User: How can a nanobody grip a surface where greasy side chains lie among lysines and glutamates, covering the former without stranding charges? The target is Rpo4, an RNA polymerase subunit from Candidatus Pacearchaeota.

Target sequence: MIKSKEPITLAEVRDICKDKEENEKAKQILSYAKQFSKLKTEDALKLKKELQELGIAKLRALHIVKIIDVMPEDADDVRKIFVDDISLNQDEISKILETVKKYNE

Starting nanobody: QVQLVESGGGLVQAGGSLRLSCAASGSINGNFIMGWYRQAPGKERELVAAIFRSGDDTYYADSVKGRFTISRDNAKNTVYLQMNSLKPEDTAVYYCAALDLLTMMAYWGQGTQVTVSS

In silico complex, binder last:
């Protein structure tokens, strides 16, 4: 029996697929993960924990990983992530942006 | 319907060896990458090793390179982690994981305790 399932970040995928020069599938996946991942895996996992600790009940594991992979810069970016899914209020959006901003250096 | 069953954990003296096994069954298809994560008390879960379906491509965390070896038996959908030269720092719950890189989802087992005493 599976005890849990959770999404994984593009940073983690990048690390798994790195330096697999003779594996065409891994190279294809790596190309995608390198193009769209923004953070070192260590930082991505720290940000994941901090976003979880915000306690925003609407924010599920998949949403948190999308935030990490996208690294939204403003409220419009956040709203685009959740279009046709959930609706966040301004306070929730601001908390997300403040948290993400710590890792934008 | 997906099952991951870990076995082989236990108590071992520093410098010793231990072999973990993970049997995968159910709807996990042959496109999954298999791996092992570990979580020590008070620390985040970390990826220790992973192996692609081909068996030729592997990943190891720097902390275990040269000491741990991951291998797989595709006919049995089973993955092994051979842990040599064990250190007290290797003490953790070890989780088998199936990684679907197309859907970006990880599936986790119940975990098995490994305790390395000095």
């Amino acid at each position: 029996m599976i005890k849990s399932k959770e999404p994984i970040t593009l940073a983690e995928v990048r690390d798994i697929c790195k330096d697999k020069e003779e594996n065409e599938k891994a190279k294809q996946i790596l190309s995608y993960a390198k193009q769209f991942s923004k953070l070192k895996t260590e930082d991505a996992l720290k940000l994941k924990k901090e976003l979880q600790e915000l306690g925003i009940a609407k924010l599920r594991a998949l949403h948190i990983v999308k935030i990490i992979d996208v690294m939204p810069e403003d409220a419009d970016d956040v709203r685009k992530i959740f279009v046709d899914d959930i609706s966040l209020n301004q306070d929730e959006i601001s908390k997300i942006l403040e948290t993400v901003k710590k890792y934008n250096e | 319907q997906v099952q991951l069953v870990e076995s082989g954990g236990g108590l071992v003296q520093a410098g010793g060896s231990l072999r973990l096994s993970c049997a995968a069954s159910g709807s996990i298809n042959g496109n999954f990458i298999m791996g092992w994560y570990r979580q020590a008390p008070g620390k985040e879960r970390e990826l220790v090793a992973a192996i692609f379906r081909s068996g030729d491509d592997t990943y190891y965390a720097d902390s275990v390179k040269g000491r741990f070896t991951i291998s797989r038996d595709n006919a049995k959908n089973t993955v092994y982690l051979q842990m040599n030269s064990l250190k007290p720092e290797d003490t953790a719950v070890y989780y088998c994981a199936a990684l679907d890189l197309l859907t970006m989802m990880a599936y986790w087992g119940q975990g098995t305790q490994v305790t390395v005493s000095s």

Advisor: It must match both chemistries. Initially, the nanobody's CDR3 pairs backbones with the target's N-terminal strand, while CDR2 meets the region from Asp15 to Ala26. Numbering is sequential along each chain. All structures and effects here are computed predictions, plausible but untested.

User: What does the nanobody gain or lose from Tyr59→Leu/Ala106→Arg, in CDR2 and CDR3?

Advisor: Predicted affinity rises sharply, making this the best design so far. Arg106 keeps alanine's backbone hydrogen bond to target Glu6 and adds salt bridges to Glu6 and Glu12 and contact with Ile8, though it approaches the like-charged Lys48. Position 59 shifts from target Asp15 to Ile16. The salt bridges plausibly help, but this pair cannot separate the contributions.

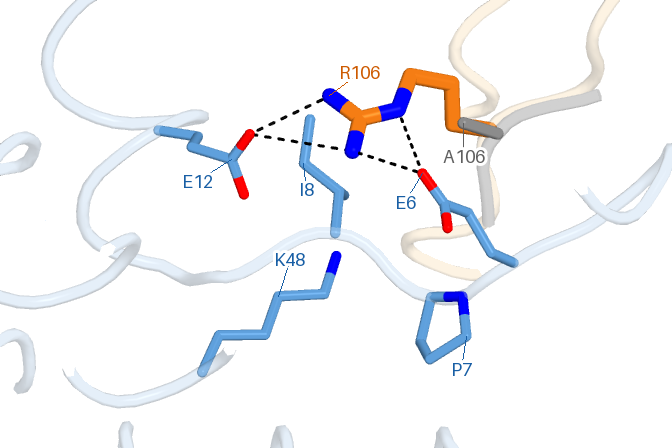
Ala106→Arg near Glu6, Glu12 and Lys48, with the old side chain gray, the new one orange and target residues blue. Only one of the repeated predictions is pictured each time, with dashes for its possible hydrogen bonds; a bond that most other predictions lack is treated as absent in the text.

User: Building on that, what about Phe52→Asp/Asp57→Asn in CDR2?

Advisor: Predicted affinity falls steeply, and no reliable binding arrangement emerges. Phe52 lay against target Cys17, Lys20, Asn23 and Ala26, and Asp57 against Lys20. A small, charged aspartate probably cannot replace the ring, although Asn57 may contribute.

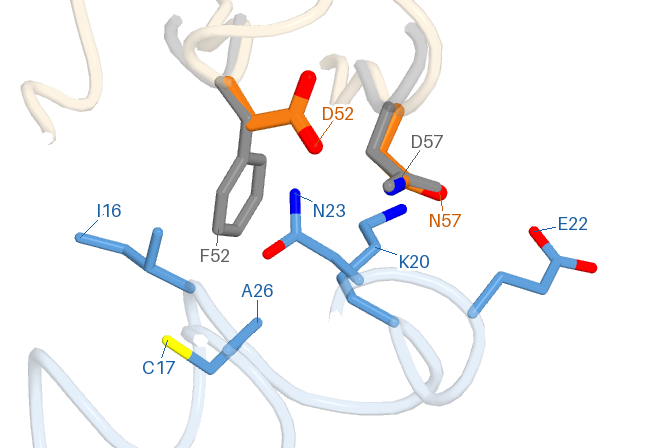
Phe52→Asp/Asp57→Asn laid onto the earlier pose, near target Cys17, Lys20, Asn23 and Ala26.

User: And the hydrophobic pair Phe52→Val/Arg106→Ile?

Advisor: The fall in predicted affinity is large, and the nanobody's placement is uncertain. Valine offers less surface than phenylalanine, and isoleucine cannot form salt bridges with the target's glutamates. Either could be responsible.

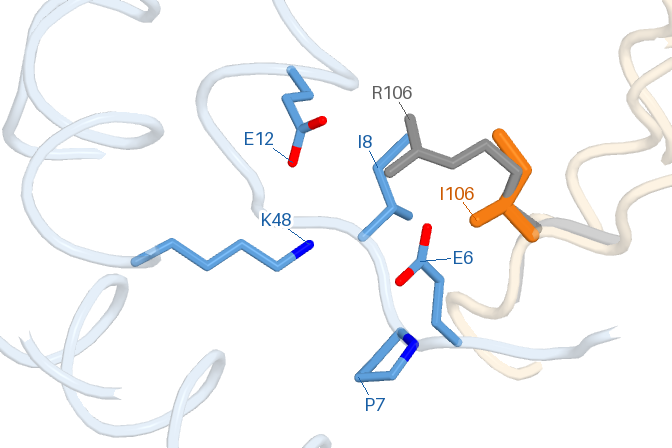
Arg106→Ile near target Glu6, Ile8 and Glu12.

User: What happens with Gly30→Asp/Ser54→Asp, in CDR1 and CDR2?

Advisor: Predicted affinity holds about level, so neither is kept. Gly30 grazed target Lys25, whereas Asp30 finds no lasting partner. Asp54 retains serine's backbone hydrogen bond with target Asn23 and adds another bond to it, perhaps offset by the cost of shedding water.

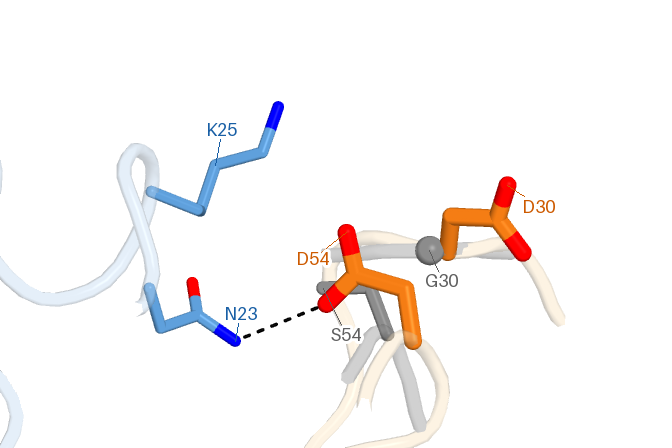
Gly30→Asp/Ser54→Asp beside target Asn23 and Lys25.

User: How does Arg53→Met/Asp56→Gly, removing two CDR2 charges, fare?

Advisor: Predicted affinity rises, and this becomes the best design so far. Neither original residue touched the target steadily; Met53 does not either, and Gly56 only brushes Asn23. Nanobody Asp57 shifts from target Lys20 to Asn23, while Ile33's packing with target Ile16 and Glu44's salt bridge to target Lys49 disappear. These contacts do not readily explain the gain.

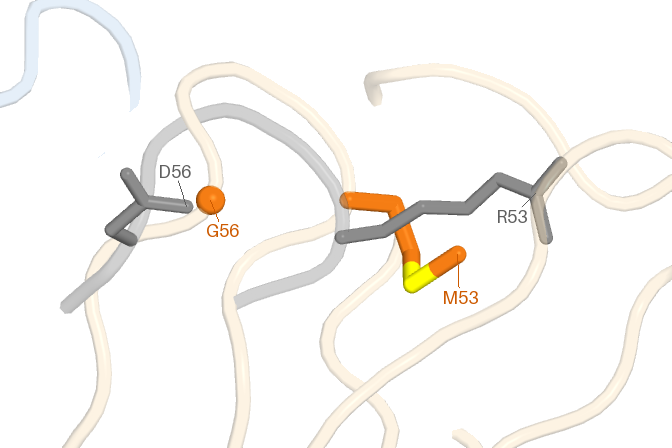
Arg53→Met/Asp56→Gly, with no target residue close enough to draw.

User: With those carried forward, what about Leu59→Lys/Leu99→Phe, in CDR2 and CDR3?

Advisor: This design's predicted affinity falls. Lys59 trades leucine's packing against target Ile16 for hydrogen bonds to the backbone of Asp15, Ile16 and Lys18, plus contact with Lys20. Phe99 keeps target Ile8 and reaches Ile16, but nanobody Trp108 loses its packing with Ser4 and Glu6. The new contacts may not repay those lost.

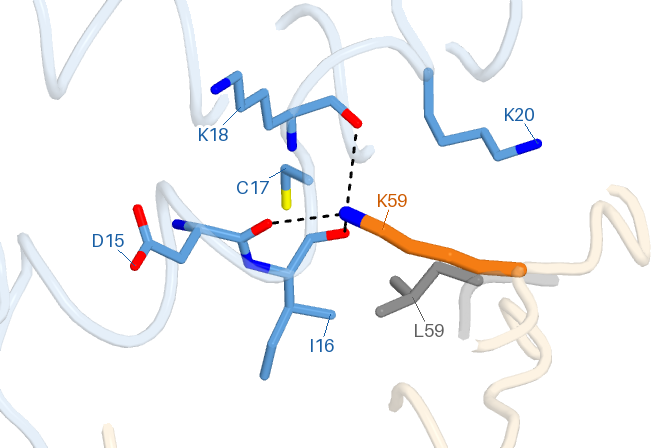
Leu59→Lys near target Asp15, Ile16, Lys18 and Lys20.

User: What about Arg106→Lys/Tyr107→Ser in CDR3?

Advisor: It brings a fall in predicted affinity. Lys106 preserves the backbone bond and both salt bridges to target Glu6 and Glu12. Tyr107 rested against target Lys5, while serine only skims Ser4 and Lys5. The missing ring is a plausible cause, though lysine may also be an imperfect substitute.

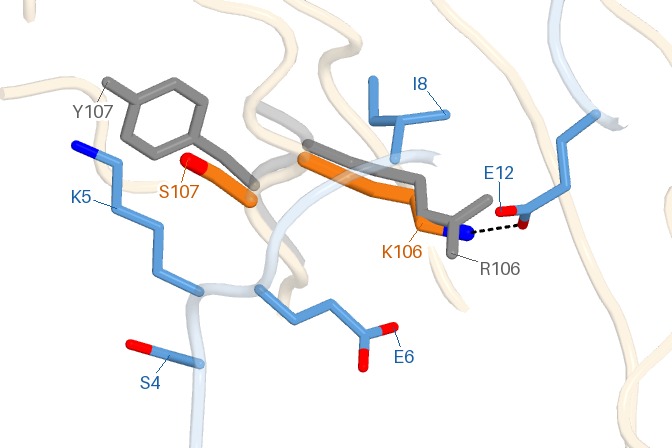
Arg106→Lys/Tyr107→Ser beside target Lys5, Glu6 and Glu12.

User: And Phe52→Glu/Tyr107→Arg?

Advisor: Predicted affinity falls heavily, leaving no dependable model of the complex. Both rings give way to charges. Glutamate might seem suited to target Lys20, but probably covers Cys17 and Ala26 poorly, and arginine could repel target Lys5. Their effects cannot be separated.

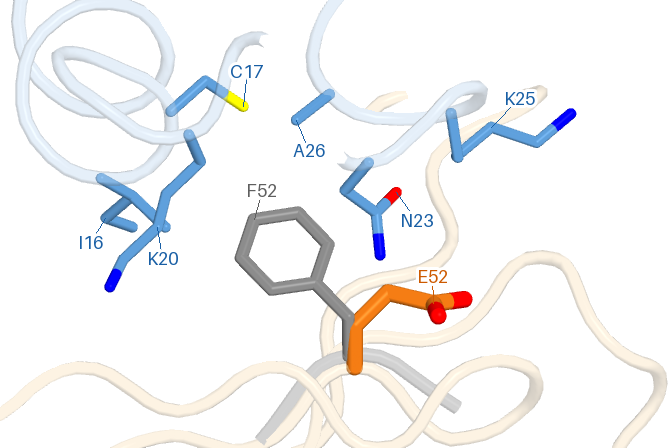
Phe52→Glu laid onto the earlier pose, near target Cys17, Lys20 and Ala26.

User: What does Leu59→Tyr, restoring the starting residue, do?

Advisor: Predicted affinity rises, giving a new best design so far. Like leucine, tyrosine contacts target Ile16, but nanobody Leu47 and Phe52 now join it, and Glu44 regains its salt bridge to target Lys49. The broader ring may seat this face better. This also suggests that Arg106 drove the first design's gain.

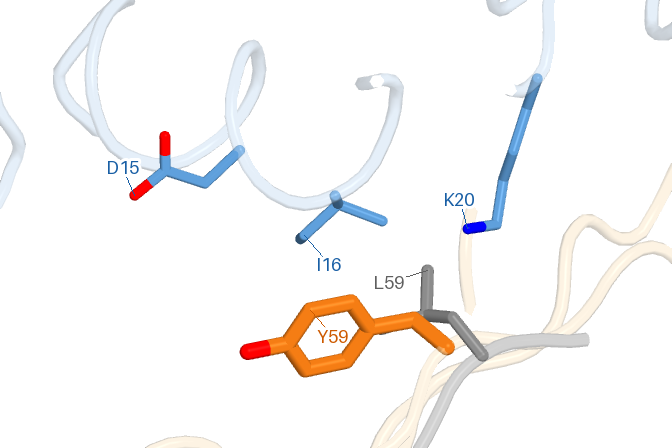
Leu59→Tyr beside target Asp15, Ile16 and Lys20.

User: Keeping that tyrosine, what about Asn31→Ile in CDR1?

Advisor: A large fall in predicted affinity follows. Asn31 hydrogen-bonded to target Lys25, which isoleucine's side chain cannot do, and Ile31 makes no stable contact. Nanobody Phe52 and Tyr59 also lose target Ile16, and Met104 loses Leu10, so this polar link may position the wider interface.

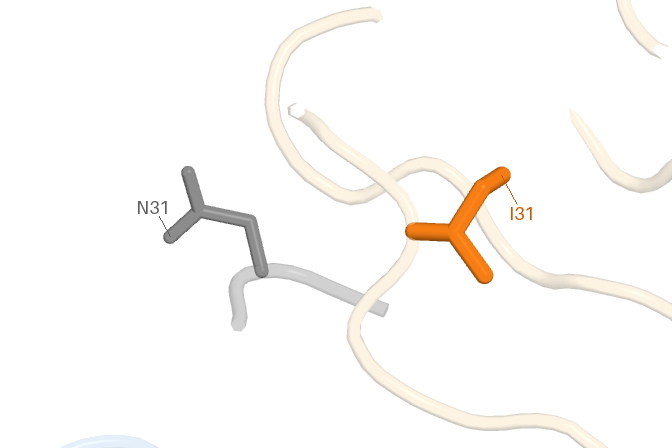
Asn31→Ile with the old binder laid onto the new pose and no target residue close enough to draw.

User: How does Arg106→Tyr fare?

Advisor: Predicted affinity falls sharply, and the complex cannot be modelled with confidence. Tyrosine could in principle cover target Ile8, but has no charge for Glu6 and Glu12. This lone substitution supports a need for a flexible, positive side chain here.

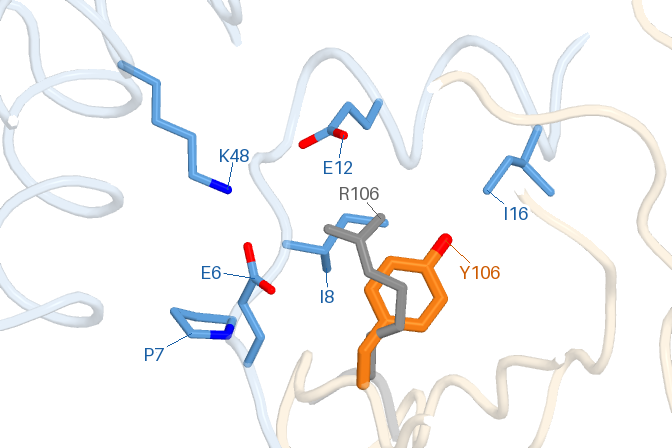
Arg106→Tyr near target Glu6, Ile8 and Glu12.

User: What about Leu101→Phe/Met105→Leu in CDR3?

Advisor: Down goes predicted affinity, by a wide margin. Phe101 adds target Val13 and Cys17 to leucine's contact with Ile29. However, Met105 spanned target Lys5, Glu6 and Pro7, and Leu105 reaches only Pro7. Nanobody Phe52 also loses Asn23, and Tyr59 loses Ile16. The bulkier ring may displace CDR2, or branched leucine may fit the strand poorly.

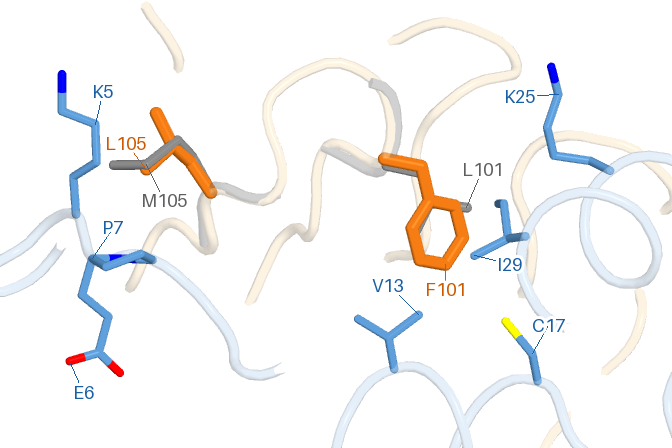
Leu101→Phe/Met105→Leu near target Lys5, Glu6, Pro7, Val13, Cys17 and Ile29.

User: And Ser54→Thr in CDR2?

Advisor: Predicted affinity is essentially unchanged, so serine stays. Threonine keeps the backbone hydrogen bond with target Asn23 and also touches Lys25. All the small polar residues tried here preserve that bond, which may explain the tolerance.

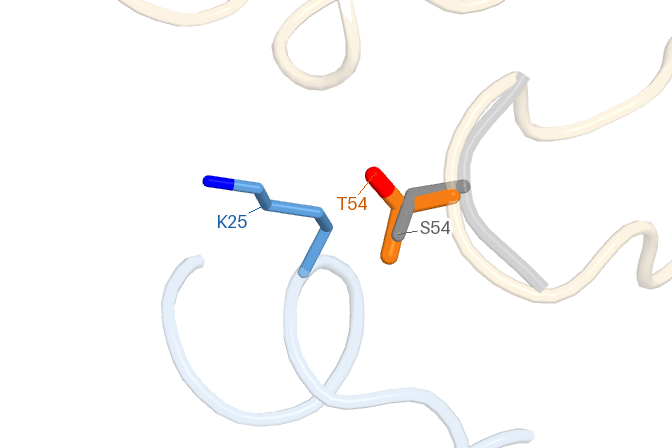
Ser54→Thr beside target Lys25.

User: What does Phe52→His do?

Advisor: It causes a steep fall in predicted affinity, with no trustworthy docking position. Phe52 contacted target Ile16, Cys17, Lys20, Asn23, Lys25 and Ala26. Histidine is aromatic but smaller and more polar, so this patch apparently wants a large nonpolar face, consistent with the earlier substitutions here.

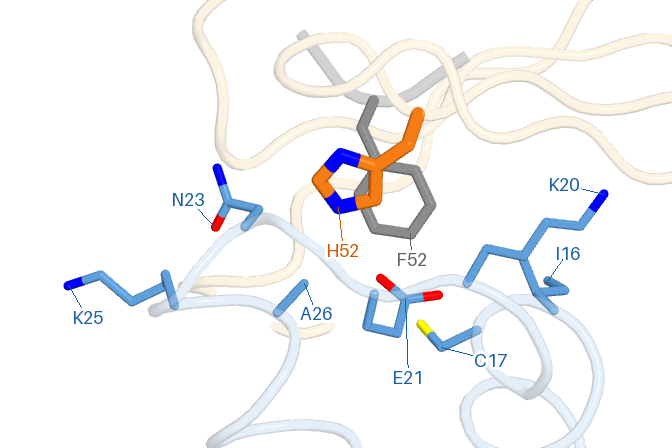
Phe52→His near target Ile16, Cys17, Lys20 and Ala26.

User: What about Met104→Phe/Arg106→His in CDR3?

Advisor: Predicted affinity falls far, and the binding geometry is unresolved. Met104 bonded backbone to backbone with target Ile8 and nestled against Ile8, Leu10 and Val13, where a rigid ring may fit badly. Histidine, short and mostly neutral, is unlikely to bridge target Glu6 and Glu12. Either substitution could account for the loss.

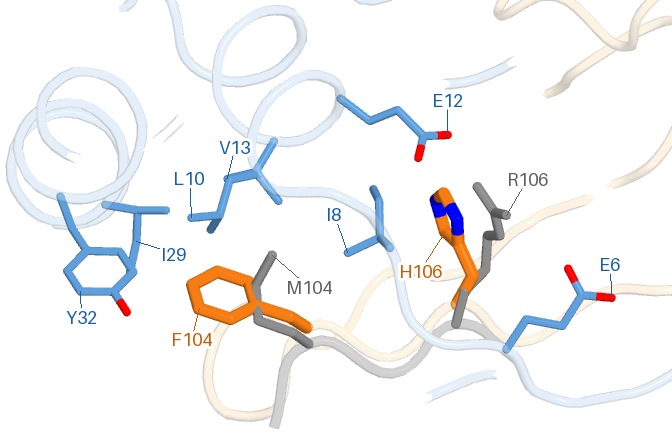
Met104→Phe/Arg106→His near target Glu6, Ile8, Leu10, Glu12 and Val13.

User: And Ile33→Phe in CDR1?

Advisor: Predicted affinity falls substantially. Ile33 only grazed target Ile16; phenylalanine presses against it, but nanobody Phe52 and Tyr59 lose that residue, and Ser54 loses its bond with Asn23. The ring seems to crowd out more useful contacts.

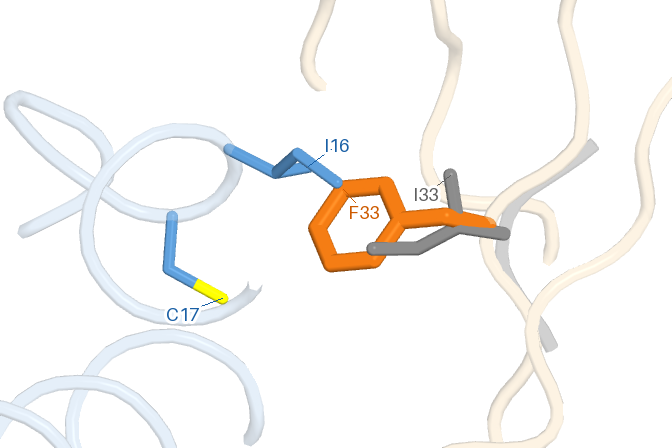
Ile33→Phe beside target Ile16 and Cys17.

User: Which design comes out best, and what does this target want?

Advisor: The best carries Arg53→Met/Asp56→Gly/Ala106→Arg, with Tyr59 restored. Its predicted affinity is far above the starting design's, and its interface is confidently modelled.

Final nanobody: QVQLVESGGGLVQAGGSLRLSCAASGSINGNFIMGWYRQAPGKERELVAAIFMSGGDTYYADSVKGRFTISRDNAKNTVYLQMNSLKPEDTAVYYCAALDLLTMMRYWGQGTQVTVSS

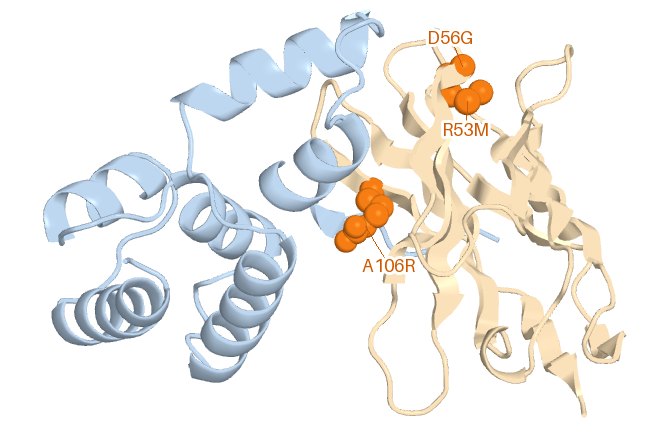
The final complex, with the target pale blue, the nanobody pale orange and side chains differing from the start as orange spheres.

The predictions favor a CDR3 paired with the target's strand, with a long positive side chain at nanobody position 106 for target Glu6 and Glu12. Less certainly, since they changed only in pairs, they favor flexible methionines at 104 and 105 and a ring at 107 against target Lys5.

Around target Ile16, they favor nonpolar Phe52 and aromatic Tyr59, supported by framework Leu47, while Asn31 supplies a hydrogen bond to target Lys25. Position 54 tolerates small polar residues, and the uncharged pair at 53 and 56 is preferred for unclear reasons.

The predictions argue against smaller or polar residues at 52, uncharged ones at 106, a hydrophobic replacement for Asn31, and bulk at 33 that gains one contact at its neighbours' expense.